# Tuning a nanobody against an Aquificae nucleotidyltransferase

The starting design is a nanobody (VHH) that sits against helices and adjoining loops of a nucleotidyltransferase from Aquificae.

Target sequence: MRRRLEEFEKAFYRLMEAVNEAQSELEIDGVIQRFEFTFELAWKALQEHLREEGIICNSPRRCLKEAYKVGLIEDEKVWLKILEDRNLSVHTYDFSTSRAIFDRIKTLYLDAFEKLLQRLKEY

Starting nanobody: EVQLQASGGGLVQAGGSLRLSCAASRSIDDFDIMGWYRQAPGKQRELVASITLSGTTNYPDSVKGRFAISRDNAENTVYLQMNSLKPEDTAVYYCNTMDDFARQFWGQGTQVTVSS

Here is the predicted structure of the unmutated complex.
């Protein structure tokens, strides 16, 4: 069953579409909402895959650590920054923080999500 | 689950300082963000300071340069140093944590009153 992977893929493409189209502050807030959802589905897809290989992880941070150990993600620092920004996005009322998160989504995080998605699809 | 115990509030003269403490019932290394919020009568609760696991801090302009958040992992405690206090800083102050699921946990408030 690859249901989590299918959900992650759909969320990733919706996020990528929003990043490509966003210009206004409202649209950037929408990108951040899609980023939060995409991350949720990414770590659950990781969890599903790792469980099939006999590795149990029960939190986003633990699943990212295990994924790095087995080579599903190559850049642990980027993924830990993704997790930090997901948490910051819940607390921010400041557009400069939202803009900084948006810029990192565009320049770093889309590539990280895509690599993970393609890696998981190889199985 | 975590229990958060906030302390250190009180009455202080304008221009004075206070240090708030928030003791956690388990290791604060388990939480991605810890922070302080405040709520004055008739106002919405607002973020005053936050610190991430990586050490990045964030402050609104109203307290920037006057307040400093820090954490002591050995004591499982987060601190808010409040300097140059103004009557406008009068509020109930709450500590809060967020785990890697983005779940939030709140402590009891501690009253800070700044007299002119």

Numbering runs sequentially along each chain, without an antibody scheme. The binder's CDR1 meets target R61, N87, L88 and H91, while CDR2 hydrogen-bonds to target E84. CDR3 stretches from target W43 and P60 across to V90 and H91.

All structures here are computer predictions, and the outcomes are calculated from their interfaces rather than measured. Each mutant is built on and compared with the best design so far, called the reference.

## 1. F101M and Q104E

Could F101M with Q104E, both in CDR3, weaken the interaction?

Result: Unlikely; the pair is predicted to strengthen it.

Binder M101 keeps the phenylalanine's contacts with target W43 and P60 but loses S59. Binder Q104 only grazes target H91, whereas E104 hydrogen-bonds to it. That bond may outweigh the packing lost at binder M98 and A102, though neither edit is tested alone. Both carry forward.

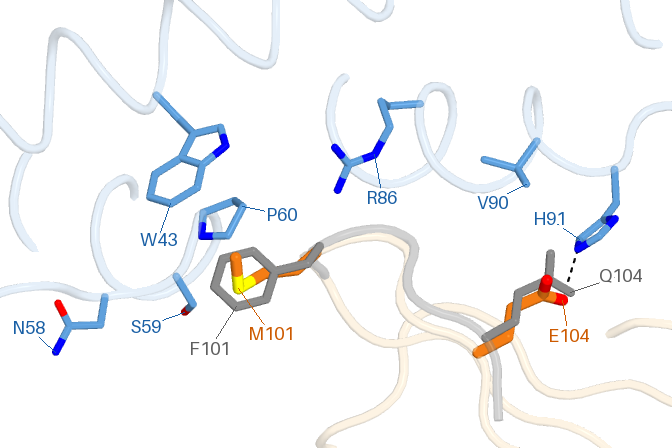
F101M and Q104E near target W43, P60 and H91, with old side chains gray, new ones orange and target residues blue. In every panel, a dashed line is a polar contact in that particular model; only those that persist from model to model count as bonds in the text.

## 2. D100N

Is D100N, in CDR3, predicted to improve on the reference?

Result: No, it is a large step backward.

Binder D100 hydrogen-bonds to target S59 and the backbone of R61, while its own backbone bonds to target R86. The mutant cannot be placed reliably. Asparagine is nearly the same size, which suggests that the charged carboxylate matters.

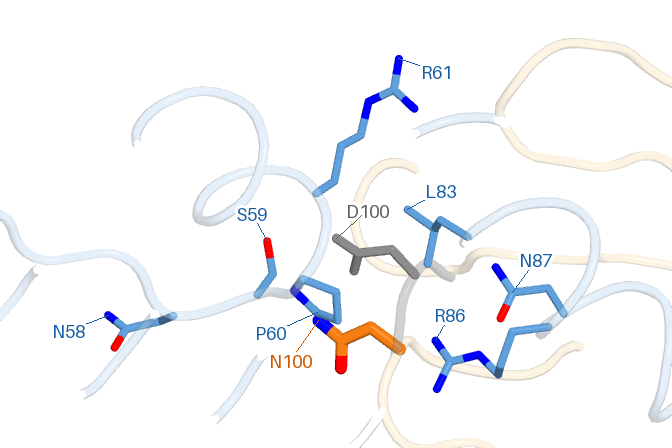
D100N beside target S59, P60, R61 and R86.

## 3. D100Y

Does D100Y gain or lose affinity?

Result: It loses a great deal of predicted affinity.

No dependable binding arrangement emerges. Binder D100 nestles against target P60, R61 and L83, where a bulky, neutral ring probably cannot reproduce its hydrogen bonds.

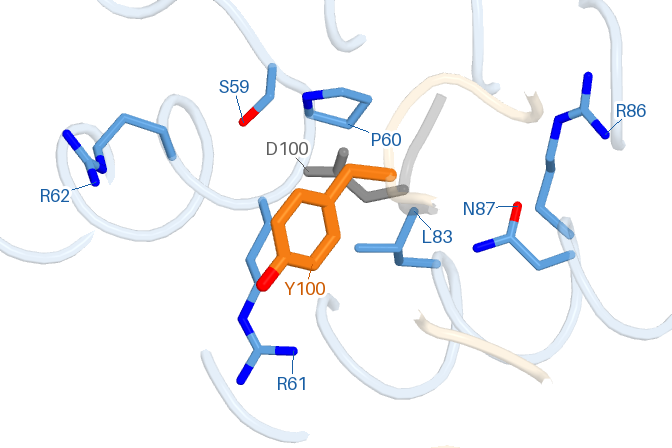
D100Y with target S59, P60, R61 and L83.

## 4. D30R and D32S

Could the CDR1 edits D30R and D32S loosen binding?

Result: Yes, the modelled interaction is weaker.

Binder D32 forms a salt bridge with target R61 and a hydrogen bond with N87; serine keeps neither. Binder D30 has no stable contact, and R30 merely brushes target R61. The lost bonds are a likely cause, though the added positive charge may also hurt.

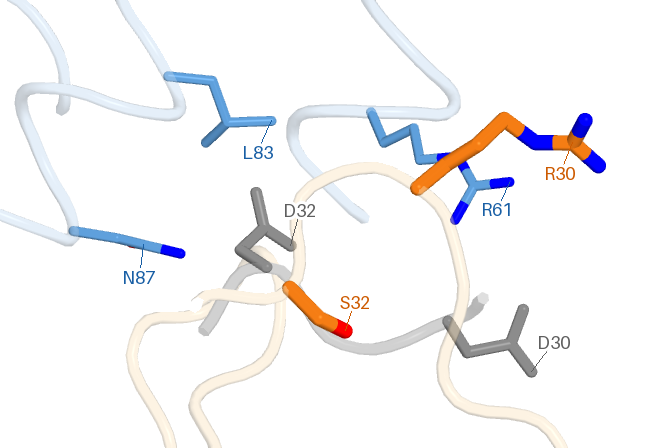
D30R and D32S near target R61, L83 and N87.

## 5. N58R and D100V

Is N58R with D100V expected to be an improvement?

Result: No, it fares far worse.

The mutant's position on the target is uncertain. Binder N58, in CDR2, only skims target T97, whereas valine removes the side-chain hydrogen bonds of binder D100. The earlier edits there make D100V the main suspect, without clearing N58R.

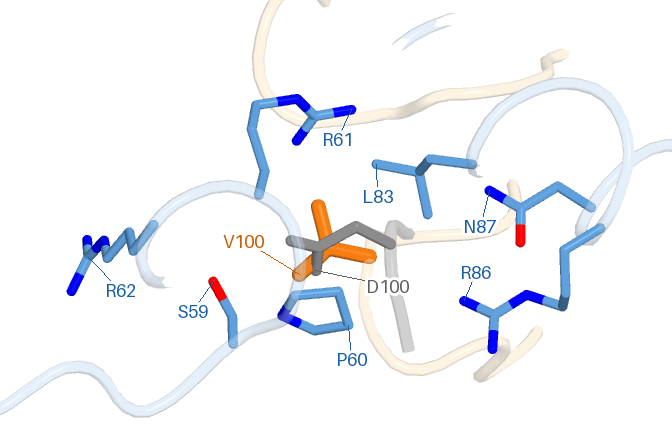
D100V, laid onto the earlier design's pose, beside target S59, R61 and R86.

## 6. M98L

Does M98L, in CDR3, raise or lower affinity?

Result: It lowers predicted affinity.

Binder M98 rests against target N87 and V90, and leucine trades both for H91. Both side chains are hydrophobic, so methionine's longer, unbranched shape probably fits this helix surface better.

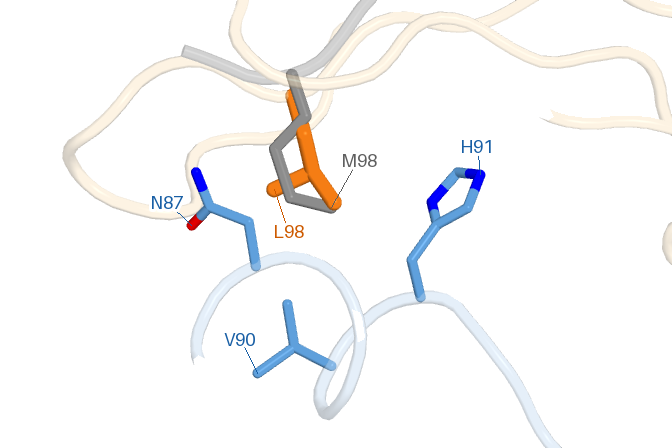
M98L alongside target N87, V90 and H91.

## 7. T52N

Could T52N, in CDR2, weaken the interaction?

Result: Yes, it is predicted to weaken it sharply.

Asparagine keeps threonine's hydrogen bond to target E84 but not its packing, and binder S54 loses its own bond to E84. New contacts from binder I33, Y37 and R45 do not compensate. Compact threonine may position the loop so that two hydroxyls reach one carboxylate.

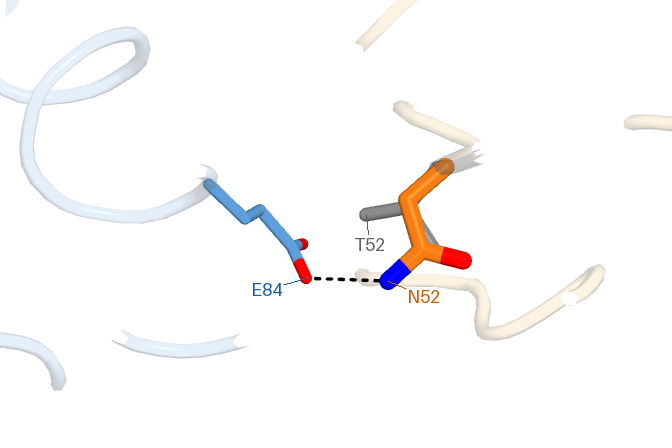
T52N beside target E84, with the old binder laid onto the new pose.

## 8. A102L

Is A102L, in CDR3, predicted to beat the reference?

Result: Yes, it is an improvement.

Alanine hardly reaches the target, while leucine lies against target R86 and V90, plausibly burying more nonpolar surface. Binder T56 also gains a hydrogen bond to target E84 and binder M101 meets target S59, although binder D100 loses packing with target R61. A102L joins the reference.

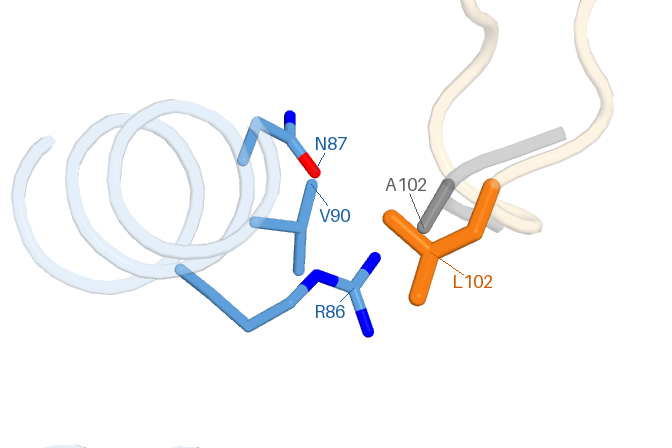
A102L next to target R86, N87 and V90.

## 9. T56W

Does T56W, in CDR2, gain or lose affinity?

Result: It loses computed affinity.

Tryptophan exchanges a hydrogen bond to target E84 for packing against E84, D85 and R104. Elsewhere some contacts form, but binder L47 loses target Y93 and binder T52 loses target L88. A large aromatic ring may be poorly suited to this charged patch.

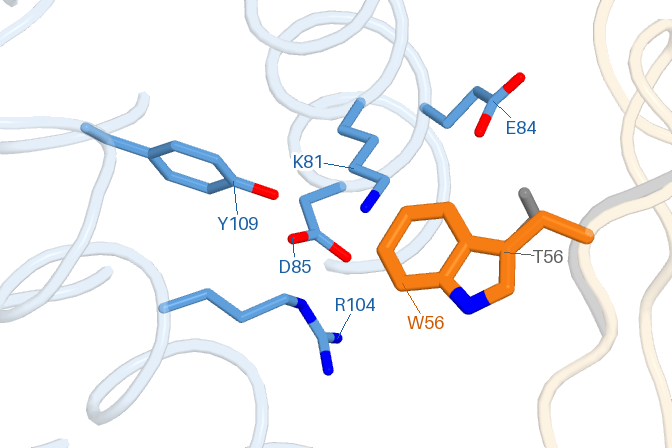
T56W near target E84, D85 and R104, with the old binder laid onto the new pose.

## 10. L102D

Could L102D weaken the hold on the target?

Result: Yes, predicted binding is far weaker.

The mutant has no trustworthy placement. Aspartate might seem a natural partner for target R86, but leucine's advantage over both alanine and aspartate suggests that nonpolar contact with R86 and V90 matters more.

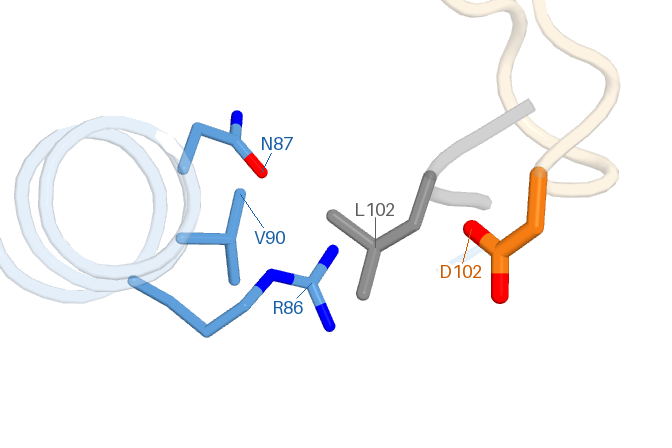
L102D, laid onto the earlier design's pose, near target R86, N87 and V90.

## 11. D99L

Is D99L, in CDR3, expected to improve the design?

Result: No, it is a major setback.

Binder D99 only grazes target N87, yet with leucine there the complex cannot be modelled with confidence. The contacts do not explain this; perhaps aspartate supports the loop's shape.

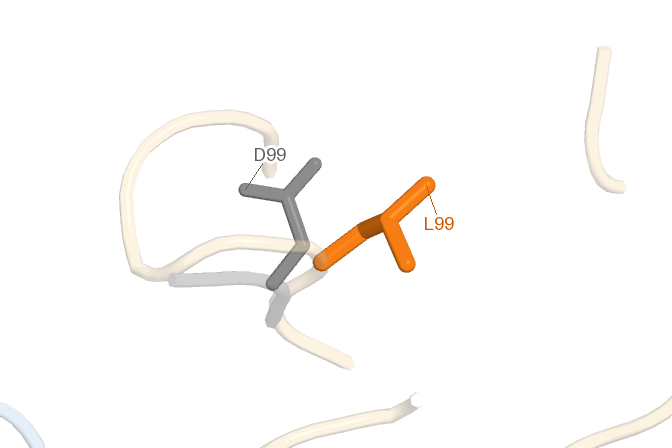
D99L laid onto the earlier design's pose, with no target residue close enough to draw.

## 12. T52V and S54H

Does affinity rise or fall with T52V and S54H?

Result: Predicted affinity falls steeply.

Valine preserves threonine's packing against target E84 and L88, while histidine makes only glancing contact with target L80. Both hydroxyls are gone, along with their hydrogen bonds to E84. That probably explains the drop, though each edit's share is unknown.

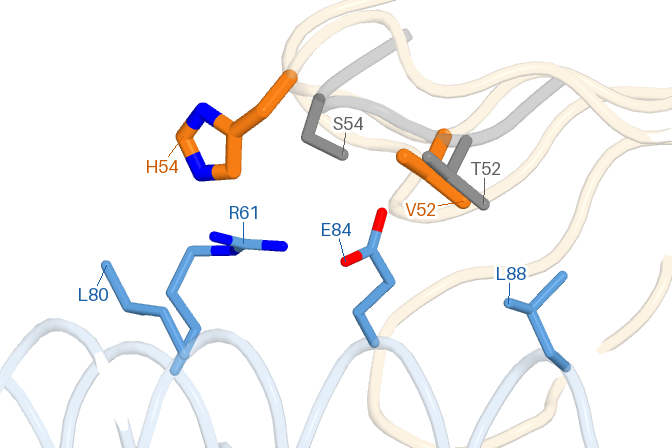
T52V and S54H with target L80, E84 and L88.

## 13. N58Y

Could the binder edit N58Y weaken the interaction?

Result: Unlikely; it is expected to strengthen it.

Asparagine scarcely reaches target T97, whereas tyrosine settles against target loop residues Y93 and D94. The ring appears to extend the interface without sacrificing a hydrogen bond at this position. N58Y carries forward.

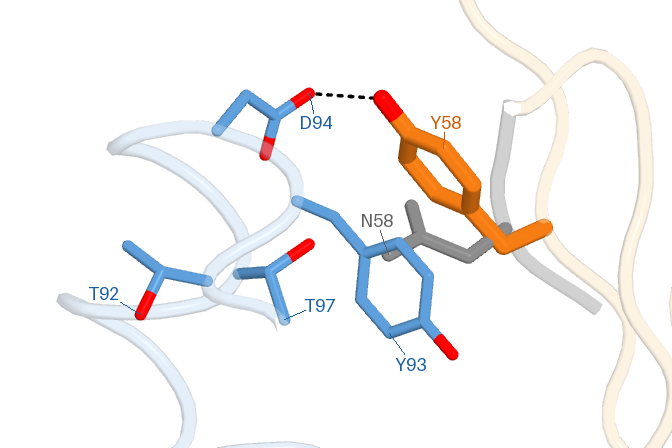
N58Y near target Y93, D94 and T97.

## 14. D32Q and D100P

Is D32Q with D100P predicted to be a step forward?

Result: No, it is a long step back.

No reliable complex emerges. The edits remove both carboxylates that engage target R61, and proline may also distort CDR3. Either edit could be responsible.

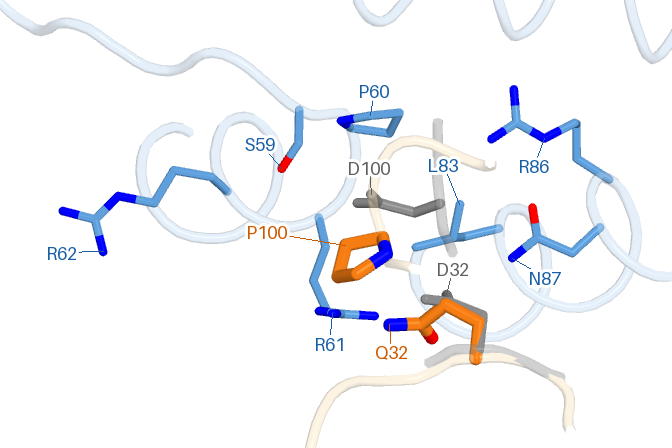
D32Q and D100P, laid onto the earlier design's pose, near target S59, R61, R86 and N87.

## 15. D29L and T56W

Does D29L with T56W gain or lose affinity?

Result: It loses predicted affinity.

Binder D29, in CDR1, has no lasting contact, and leucine just brushes target R61. Binder T56 only skims target E84 in this reference, and tryptophan now leans on target L88 and T97. Both mutants containing T56W fall short, hinting that bulk is unwelcome here, although D29L may contribute.

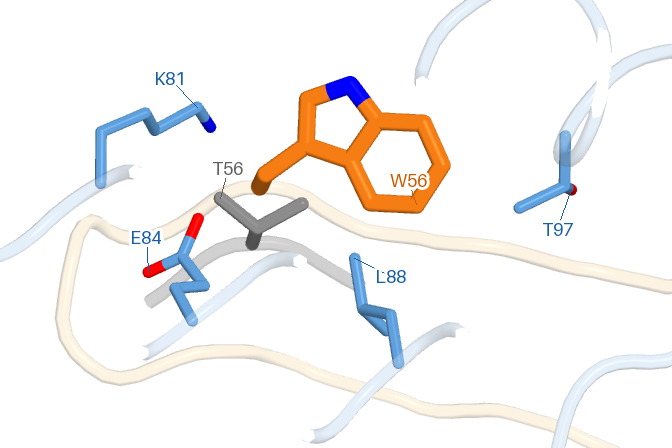
T56W with target K81, E84, L88 and T97.

## 16. I33N

Could I33N, in CDR1, loosen binding?

Result: Yes, modelled binding is much weaker.

Isoleucine sits against target N87 and L88. Asparagine instead hydrogen-bonds to target H91, while binder E104 loses its bond to that histidine and binder L47 loses target Y93. The new polar contact seems to displace an existing one while giving up hydrophobic packing.

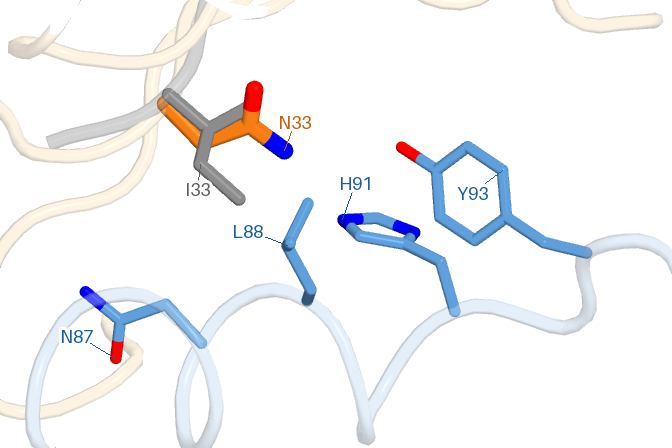
I33N beside target N87, L88, H91 and Y93.

## What this target wants

The best design is mutant 13, carrying N58Y, F101M, A102L and Q104E. It is predicted to be far better than the start, with a confidently modelled interface.

Final nanobody: EVQLQASGGGLVQAGGSLRLSCAASRSIDDFDIMGWYRQAPGKQRELVASITLSGTTYYPDSVKGRFAISRDNAENTVYLQMNSLKPEDTAVYYCNTMDDMLREFWGQGTQVTVSS

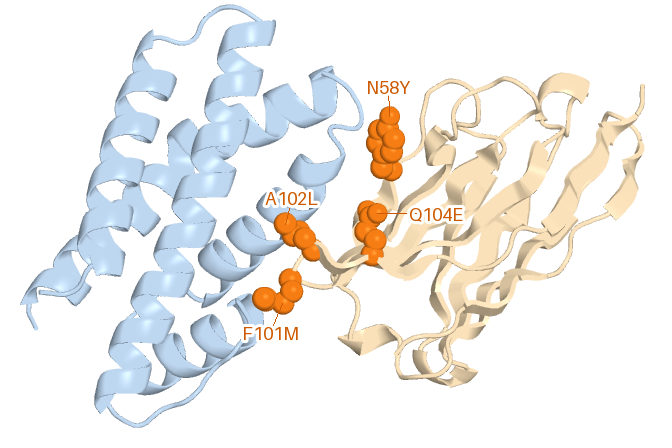
The whole final complex, with the target pale blue, the binder pale orange and side chains that differ from the start as orange spheres.

The predictions favor precise polar anchors. Binder D32 pairs with target R61 and N87, and binder D100 bonds to target S59, R61 and R86. Small hydroxyl side chains at binder 52 and 54 suit target E84.

Around these anchors, they favor well-fitted hydrophobic and aromatic side chains: binder I33 against target N87 and L88, M98 along target N87, V90 and H91, L102 against target R86 and V90, and Y58 with framework L47 at target Y93. Binder M101, by target W43 and P60, and binder E104, bonded to target H91, are supported only as a pair.

The predictions disfavor replacing binder D99 or D100, making position 33 or 102 polar, or putting tryptophan at 56. Mutants that lose the salt bridge to target R61 or the hydroxyl bonds to target E84 also fall behind, and even conservative swaps such as D100N and M98L carry a predicted cost.